# Minibinder mutations against a DUF3088 domain-containing protein

The starting design was a 70-residue minibinder that rested its first and third helices against a DUF3088 domain-containing protein from Alphaproteobacteria.

Target sequence: MNATQDRLFLLKQGFESPDYPGQRFFCWHCALLDGLLLTYPELTRKLSVERIEWSGPRKKIIALVGENNQSLPLLLLPQGETSVHQTGVFDGRSFISDKDAILQLLAERHGFPRLFPG

Starting design: SSESSPEEIYEMIMFLAGVAYNFLGDKEVAERIIEQIREFEEENAPSEEVKAFAERILAILQEKLEEASS

Predicted starting complex, target first:
């Protein structure tokens, strides 16, 4: 895995829940980010994007940011890096678990556009 | 009800595009969602910046849908 890149983790969309058989679900924030990434594929060259299955234990996420920070979307910064937008630190490594903070970091470090606030 | 803010409109378009992208293997569903993006844009009369974004993503979705259908 690219330890020198920002790592964006998204829930794989269109997942099913055994509590609602036959229905497909979407995480609002993860699908939103899929749409953004789709629009500007040229800006993803320095970004690692990984999709996480809904139905499995999130062992990879737990190992990276701890069992209390499993929400997606999640952006993990490279080792030794920090950001004013980070929302947490686990085992010395900084991460962002807020959708708006992720969008801001993507704009600043990768050039994704943001709507001008006014 | 009340009108959505420009940011809410922009994010809804991003969301719908992400959903359509995840349904490219089901042409009928993907085409319906693409039409919903067009209808949503028309109903909300967004800024020129948001309109340009919507047109870009609609073009990308149409191209990918054609690729998935070939």
């Amino acid at each position: 895995m690219n330890a020198t890149q920002d790592r964006l983790f998204l829930l794989k969309q269109g997942f099913e829940s055994p509590d609602y058989p036959g229905q497909r679900f979407f995480c609002w924030h993860c699908a939103l980010l899929d749409g953004l990434l789709l629009t500007y594929p040229e800006l993803t060259r320095k970004l690692s994007v990984e999709r996480i299955e809904w139905s499995g234990p999130r062992k990879k996420i737990i190992a990276l940011v701890g069992e209390n920070n499993q929400s997606l979307p999640l952006l993990l910064l490279p080792q030794g890096e920090t950001s004013v937008h980070q929302t947490g630190v686990f085992d010395g490594r900084s991460f962002i678990s807020d959708k708006d903070a992720i969008l801001q970091l993507l704009a600043e470090r990768h050039g994704f556009p943001r709507l001008f606030p006014g | 009800s009340s009108e959505s803010s420009p940011e809410e409109i922009y994010e809804m378009i991003m969301f719908l595009a992400g959903v359509a992208y995840n349904f490219l293997g089901d042409k009928e569903v993907a085409e319906r969602i693409i039409e919903q993006i067009r209808e949503f844009e028309e109903e909300n009369a967004p800024s020129e910046e948001v309109k340009a974004f919507a047109e870009r993503i609609l073009a990308i979705l149409q191209e990918k849908l054609e690729e998935a259908s070939s």

All structures and outcomes here were computed, and none was measured.

Binder helix 1 ran from target L115, across L32 and W28, to a loop carrying R24 and F26. Helix 3 lay against target L38, T39 and Y40. Among the polar links, binder E11 formed a salt bridge with target K99, and binder N22 hydrogen-bonded to target D34.

Each trial was built on and compared with the best design so far, called the reference. Mutations always refer to the binder.

## Trial 1: M14E, F15Y, K64I

Together, M14E, F15Y and K64I sharply decreased predicted affinity. The variant had no reliable pose. In the reference, M14 had packed against target L32 and L36, F15 against W28 and A31, and K64 against L38. Placing a carboxylate between leucines was probably costly, although the three mutations were not separated.

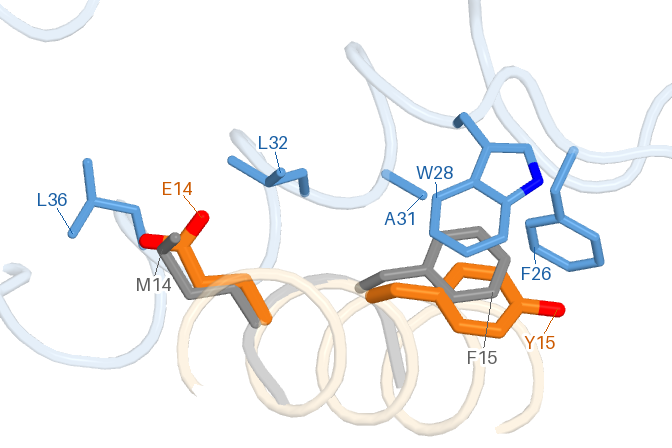
F15Y and M14E laid onto the earlier design's pose near target F26, W28, A31, L32 and L36, with old side chains gray, new ones orange and target residues blue. These views use one predicted model apiece and draw its polar contacts as dashes; the discussion ignores those that don't recur across predictions.

## Trial 2: M14L, F53M

The M14L, F53M variant was predicted to bind more strongly and became the reference. L14 kept methionine's contacts with target L32 and L36, while M53 only grazed T39 and Y40, where phenylalanine had packed. Binder Y10 gained a hydrogen bond to the backbone of target P113. The less flexible leucine may have suited its hydrophobic site, but either mutation could have been responsible.

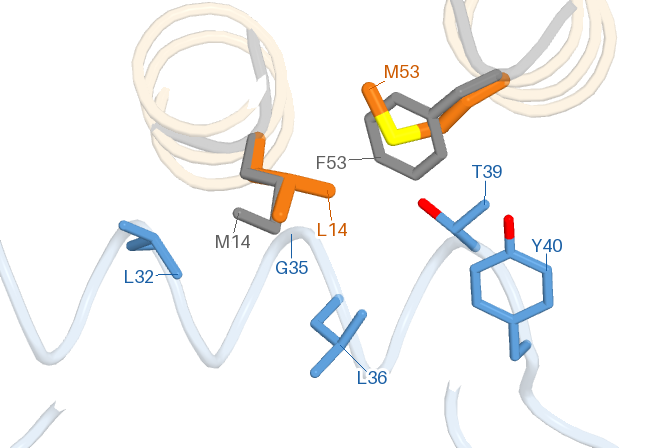
M14L and F53M with target L32, G35, L36, T39 and Y40.

## Trial 3: E11K, N22D, E49D

With E11K, N22D and E49D included, the binder was expected to fall far short of the reference. No dependable placement emerged. E11 had paired with target K99 and N22 with D34, so both replacements risked turning an attraction into a repulsion. Binder E49 had only brushed target R114, L115 and F116, making it a less likely cause.

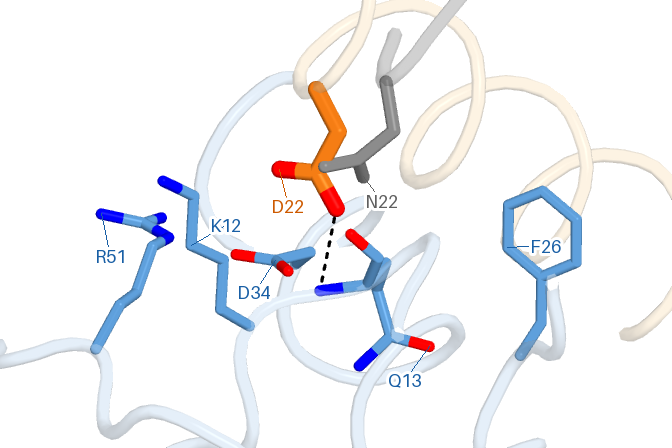
N22D with target K12, Q13, F26, D34 and R51.

## Trial 4: A17F, Y21R

A17F with Y21R was a large predicted setback. F17 packed against target G35, L38 and T39, where alanine had made little contact. R21 retained tyrosine's contact with target L38 and formed a salt bridge with D34, but approached the like-charged target R51. Meanwhile, binder N22 lost its hydrogen bond to D34, and binder I60 and L61 left L38. The new contacts seem to have displaced more useful ones.

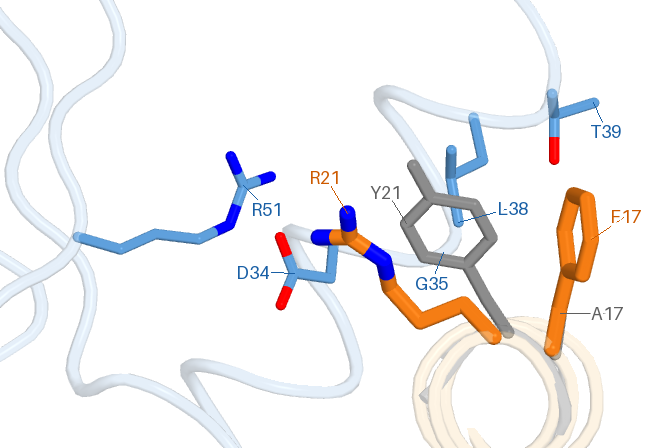
Y21R and A17F with target D34, G35, L38, T39 and R51.

## Trial 5: F15D, A17V

The binder bearing F15D and A17V badly underperformed the reference in the prediction. Its position on the target was unresolved. Aspartate replaced the ring that had covered target W28 and A31 with a short, charged group, a plausible cause. Valine also added bulk where A17 had skimmed target G35 and L38.

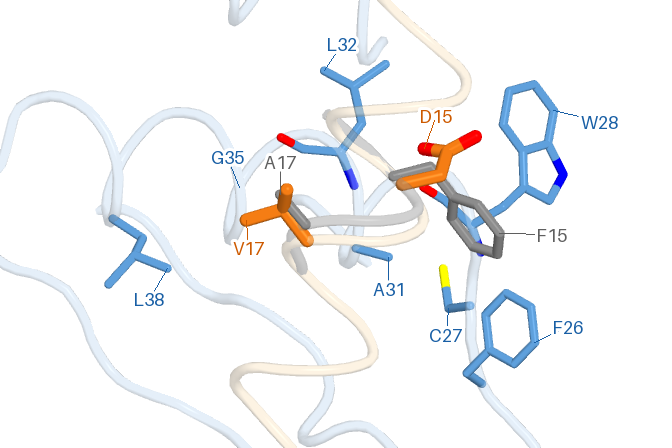
F15D and A17V with target F26, C27, W28, A31, L32, G35 and L38.

## Trial 6: G18S, V19L

Once G18S and V19L were introduced, the modelled binder held the target more loosely. Glycine had lightly touched target A31, D34 and G35, whereas serine packed against A31 and hydrogen-bonded to its backbone. L19 met target F26 as valine had. Binder E7 and Y21 gained contacts with target L115 and T39, respectively, but the N22 hydrogen bond and the packing of I60 and L61 against target L38 disappeared, as in trial 4. Extra bulk here may have shifted the binder.

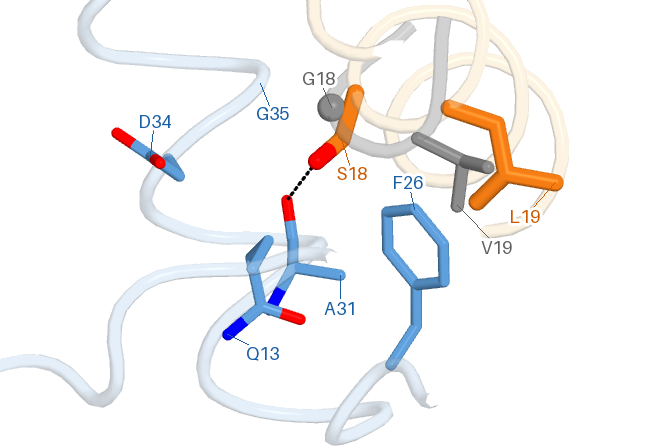
G18S and V19L with target Q13, F26, A31, D34 and G35.

## Trial 7: F15M, F23E, I57Y

F15M, F23E and I57Y greatly decreased computed affinity. The complex could not be modelled with confidence. The mutations removed the rings that had met target W28 and A31 (F15) and R24 and F26 (F23), and enlarged the side chain beside target T39 (I57). Every variant lacking F15 had failed to settle, although each carried other changes too.

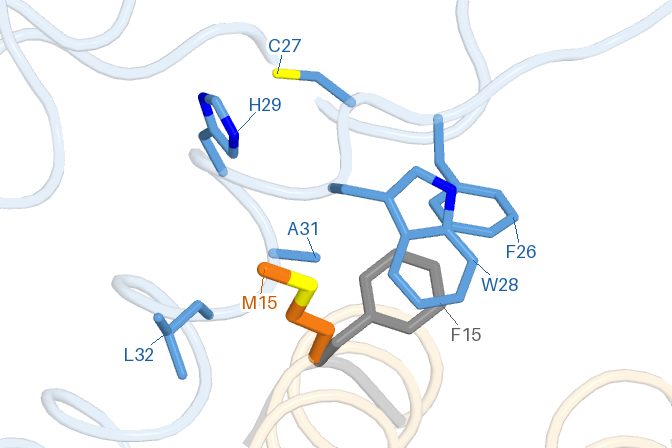
F15M with target F26, C27, W28, H29, A31 and L32.

## Trial 8: L14A, L61M

The L14A, L61M variant was predicted to bind far less strongly than the reference. It also lacked a trustworthy pose. Alanine was probably too short to fill the space L14 had occupied against target L32 and L36. The second mutation kept a hydrophobic side chain where L61 had met target L38, a milder change chemically.

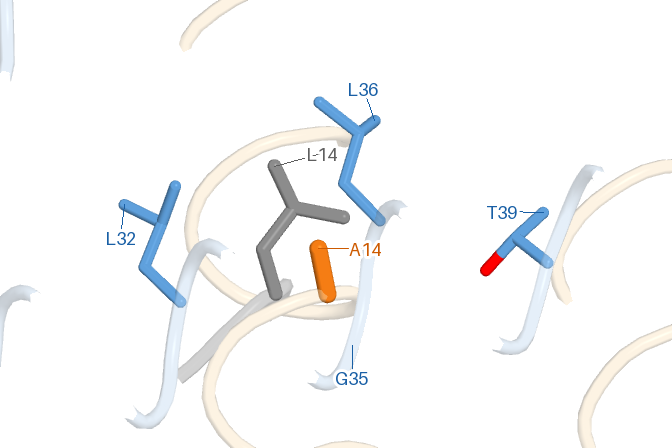
L14A with target L32, G35, L36 and T39.

## Trial 9: Y10V, M12F

With Y10V and M12F in place, the binder was expected to outbind the reference, and both were carried forward. V10 still packed against target L115 but gave up tyrosine's hydrogen bond to the P113 backbone, so that bond appeared dispensable. F12 took over methionine's contact with target W28, perhaps offering the tryptophan a broader, aromatic surface. Binder E7 also gained packing against target F116.

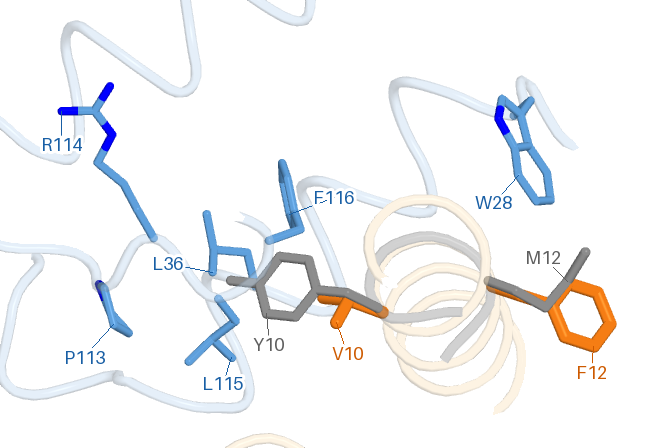
Y10V and M12F with target W28, L36, P113, R114, L115 and F116.

## Trial 10: E3P, Y21S

E3P with Y21S was a neutral change in the prediction and was not kept. Loop position 3 made no lasting contact in either form. Serine still met target L38, suggesting that tyrosine's ring was unnecessary, and binder F23 lost its packing against target R24 without an evident net cost.

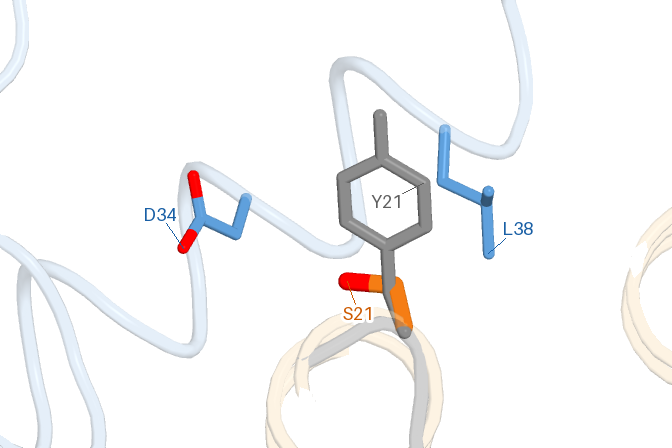
Y21S with target D34 and L38.

## Trial 11: S4A, E66D

The binder bearing S4A and E66D was computed to perform like the reference, which stayed in place. Neither the loop residue nor the one near the end of helix 3 steadily touched the target, before or after mutation.

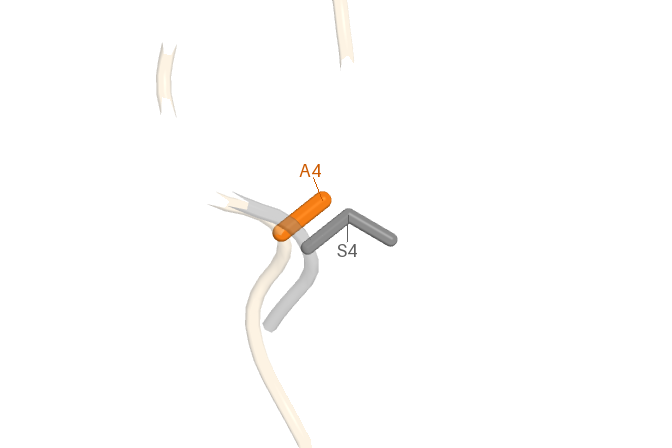
S4A, with no target residue close enough to be drawn.

## Trial 12: F12T, R56H

Once F12T and R56H were made, predicted binding loosened. Threonine scarcely reached target W28, where phenylalanine had packed. Histidine preserved arginine's hydrogen bond to the target T39 backbone but lost its packing against T39 and Y40 and its salt bridge with E42. Binder N22 also left target Q13 and D34. A new salt bridge from binder E7 to target R114 apparently could not compensate.

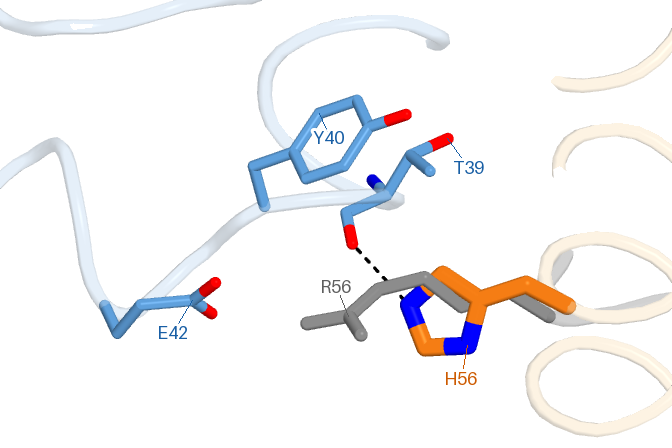
R56H with target T39, Y40 and E42.

## Trial 13: P6Q, F23E, I57A

P6Q, F23E and I57A increased predicted affinity and gave a new reference. E23 kept phenylalanine's packing against target R24 and F26 and added a salt bridge with R24, a plausible source of the gain. A57 still met target T39, while position 6 traded a faint contact with target F116 for an equally faint one with L115. Binder L14 exchanged target L32 for L115, and binder M53 gained packing against target P113. Since F23E was compatible with an improvement, the failure in trial 7 more likely arose from F15M or I57Y.

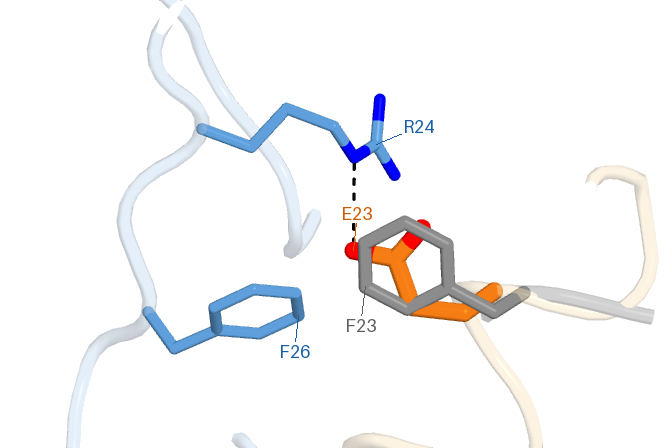
F23E with target R24 and F26.

## Trial 14: E11Q, V50I

The E11Q, V50I variant was predicted to bind about as strongly as the reference and was not retained. Q11 kept the packing against target L32 and replaced the K99 salt bridge with a hydrogen bond. Removing the charge also relieved a repulsion from target D100, which may have balanced that exchange. Position 50 had no steady contact as either residue.

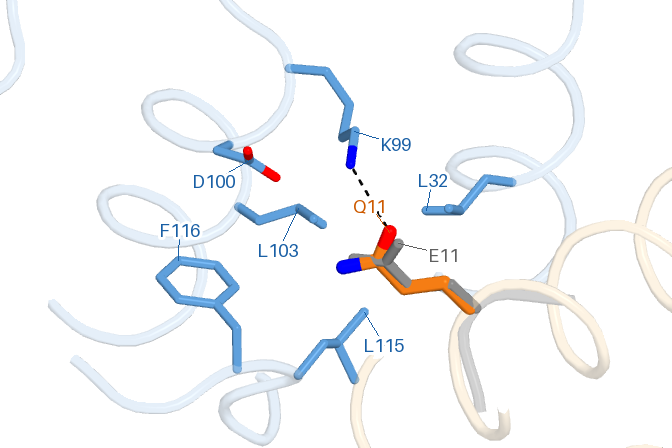
E11Q with target L32, K99, D100, L103, L115 and F116.

## Trial 15: E7N, E49A

With E7N and E49A included, the binder was expected to track the reference closely, and neither was adopted. E7 had packed against target F116 while sitting near the like-charged D100. Asparagine instead hydrogen-bonded to the target L115 backbone, apparently an even trade. Position 49 stayed out of regular contact.

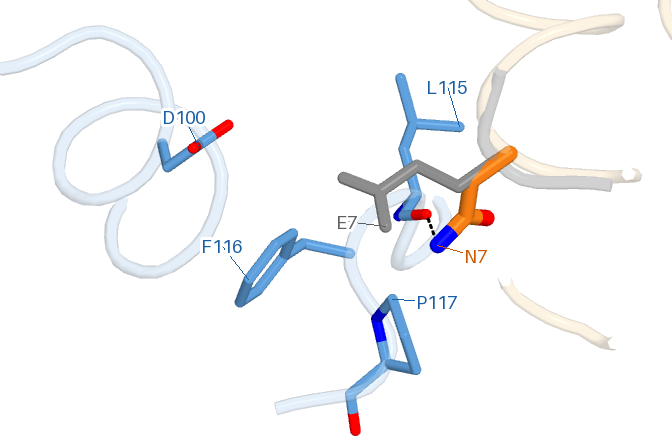
E7N with target D100, L115, F116 and P117.

## Trial 16: E3P, E7N

E3P with E7N was neutral for predicted binding and left the reference unchanged. Position 3 again made no lasting contact. This time N7 both hydrogen-bonded to the target L115 backbone and retained glutamate's packing against F116. The contacts did not explain why this brought no gain.

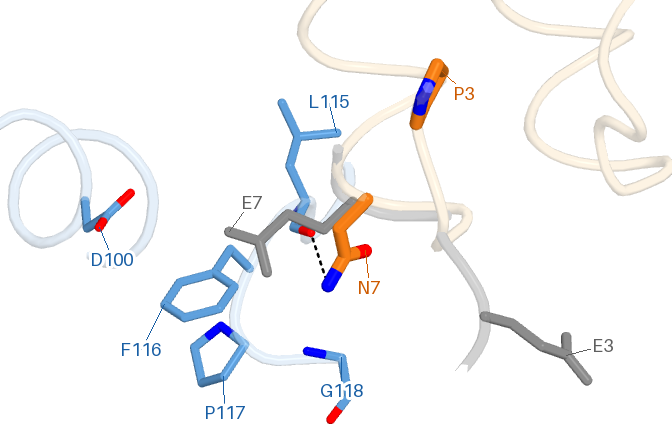
E7N and E3P with target D100, L115, F116, P117 and G118.

## The best design

The best design came from trial 13 and carried P6Q, Y10V, M12F, M14L, F23E, F53M and I57A. It had a confidently modelled interface and was predicted to bind far better than the starting design.

Final design: SSESSQEEIVEFILFLAGVAYNELGDKEVAERIIEQIREFEEENAPSEEVKAMAERALAILQEKLEEASS

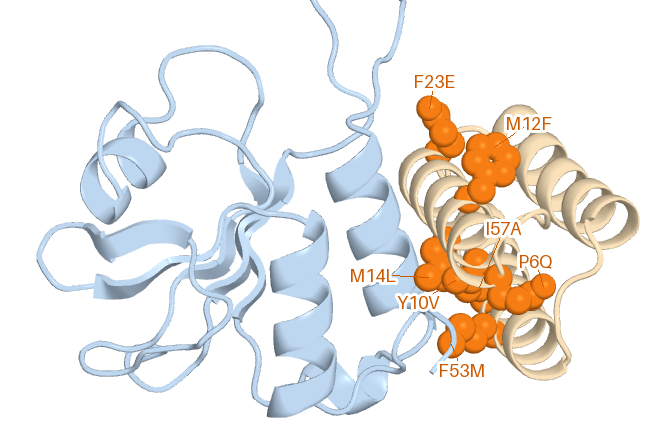
The whole final complex, with the target pale blue, the binder pale orange and side chains that differ from the start as orange spheres.

## What the target wants from a binder

The predictions favored a hydrophobic face on binder helix 1: phenylalanines at 12 and 15 against target W28, leucine at 14 against L36 and L115, and valine at 10 against L115. On helix 3, they favored M53 against target Y40, P113 and L115, a small residue at 57 beside T39, and I60 and L61 against L38.

Around that core, the favored polar partners were binder N22 for target D34, E23 for R24, R56 for E42 and the T39 backbone, and glutamate or glutamine at 11 for K99. Binder positions 3, 4, 49, 50 and 66 tolerated the changes in the neutral trials, and asparagine at 7 and serine at 21 were also accepted.

The predictions argued against charged or very small residues at 14, replacing F15, shortening F12 or R56, adding bulk at 17 or 18, and placing like charges opposite target K99 or D34. Mutations always came in groups, so these preferences remain inferences. New contacts did not pay off in the variants that lost the hydrogen bond to target D34 and the packing around L38.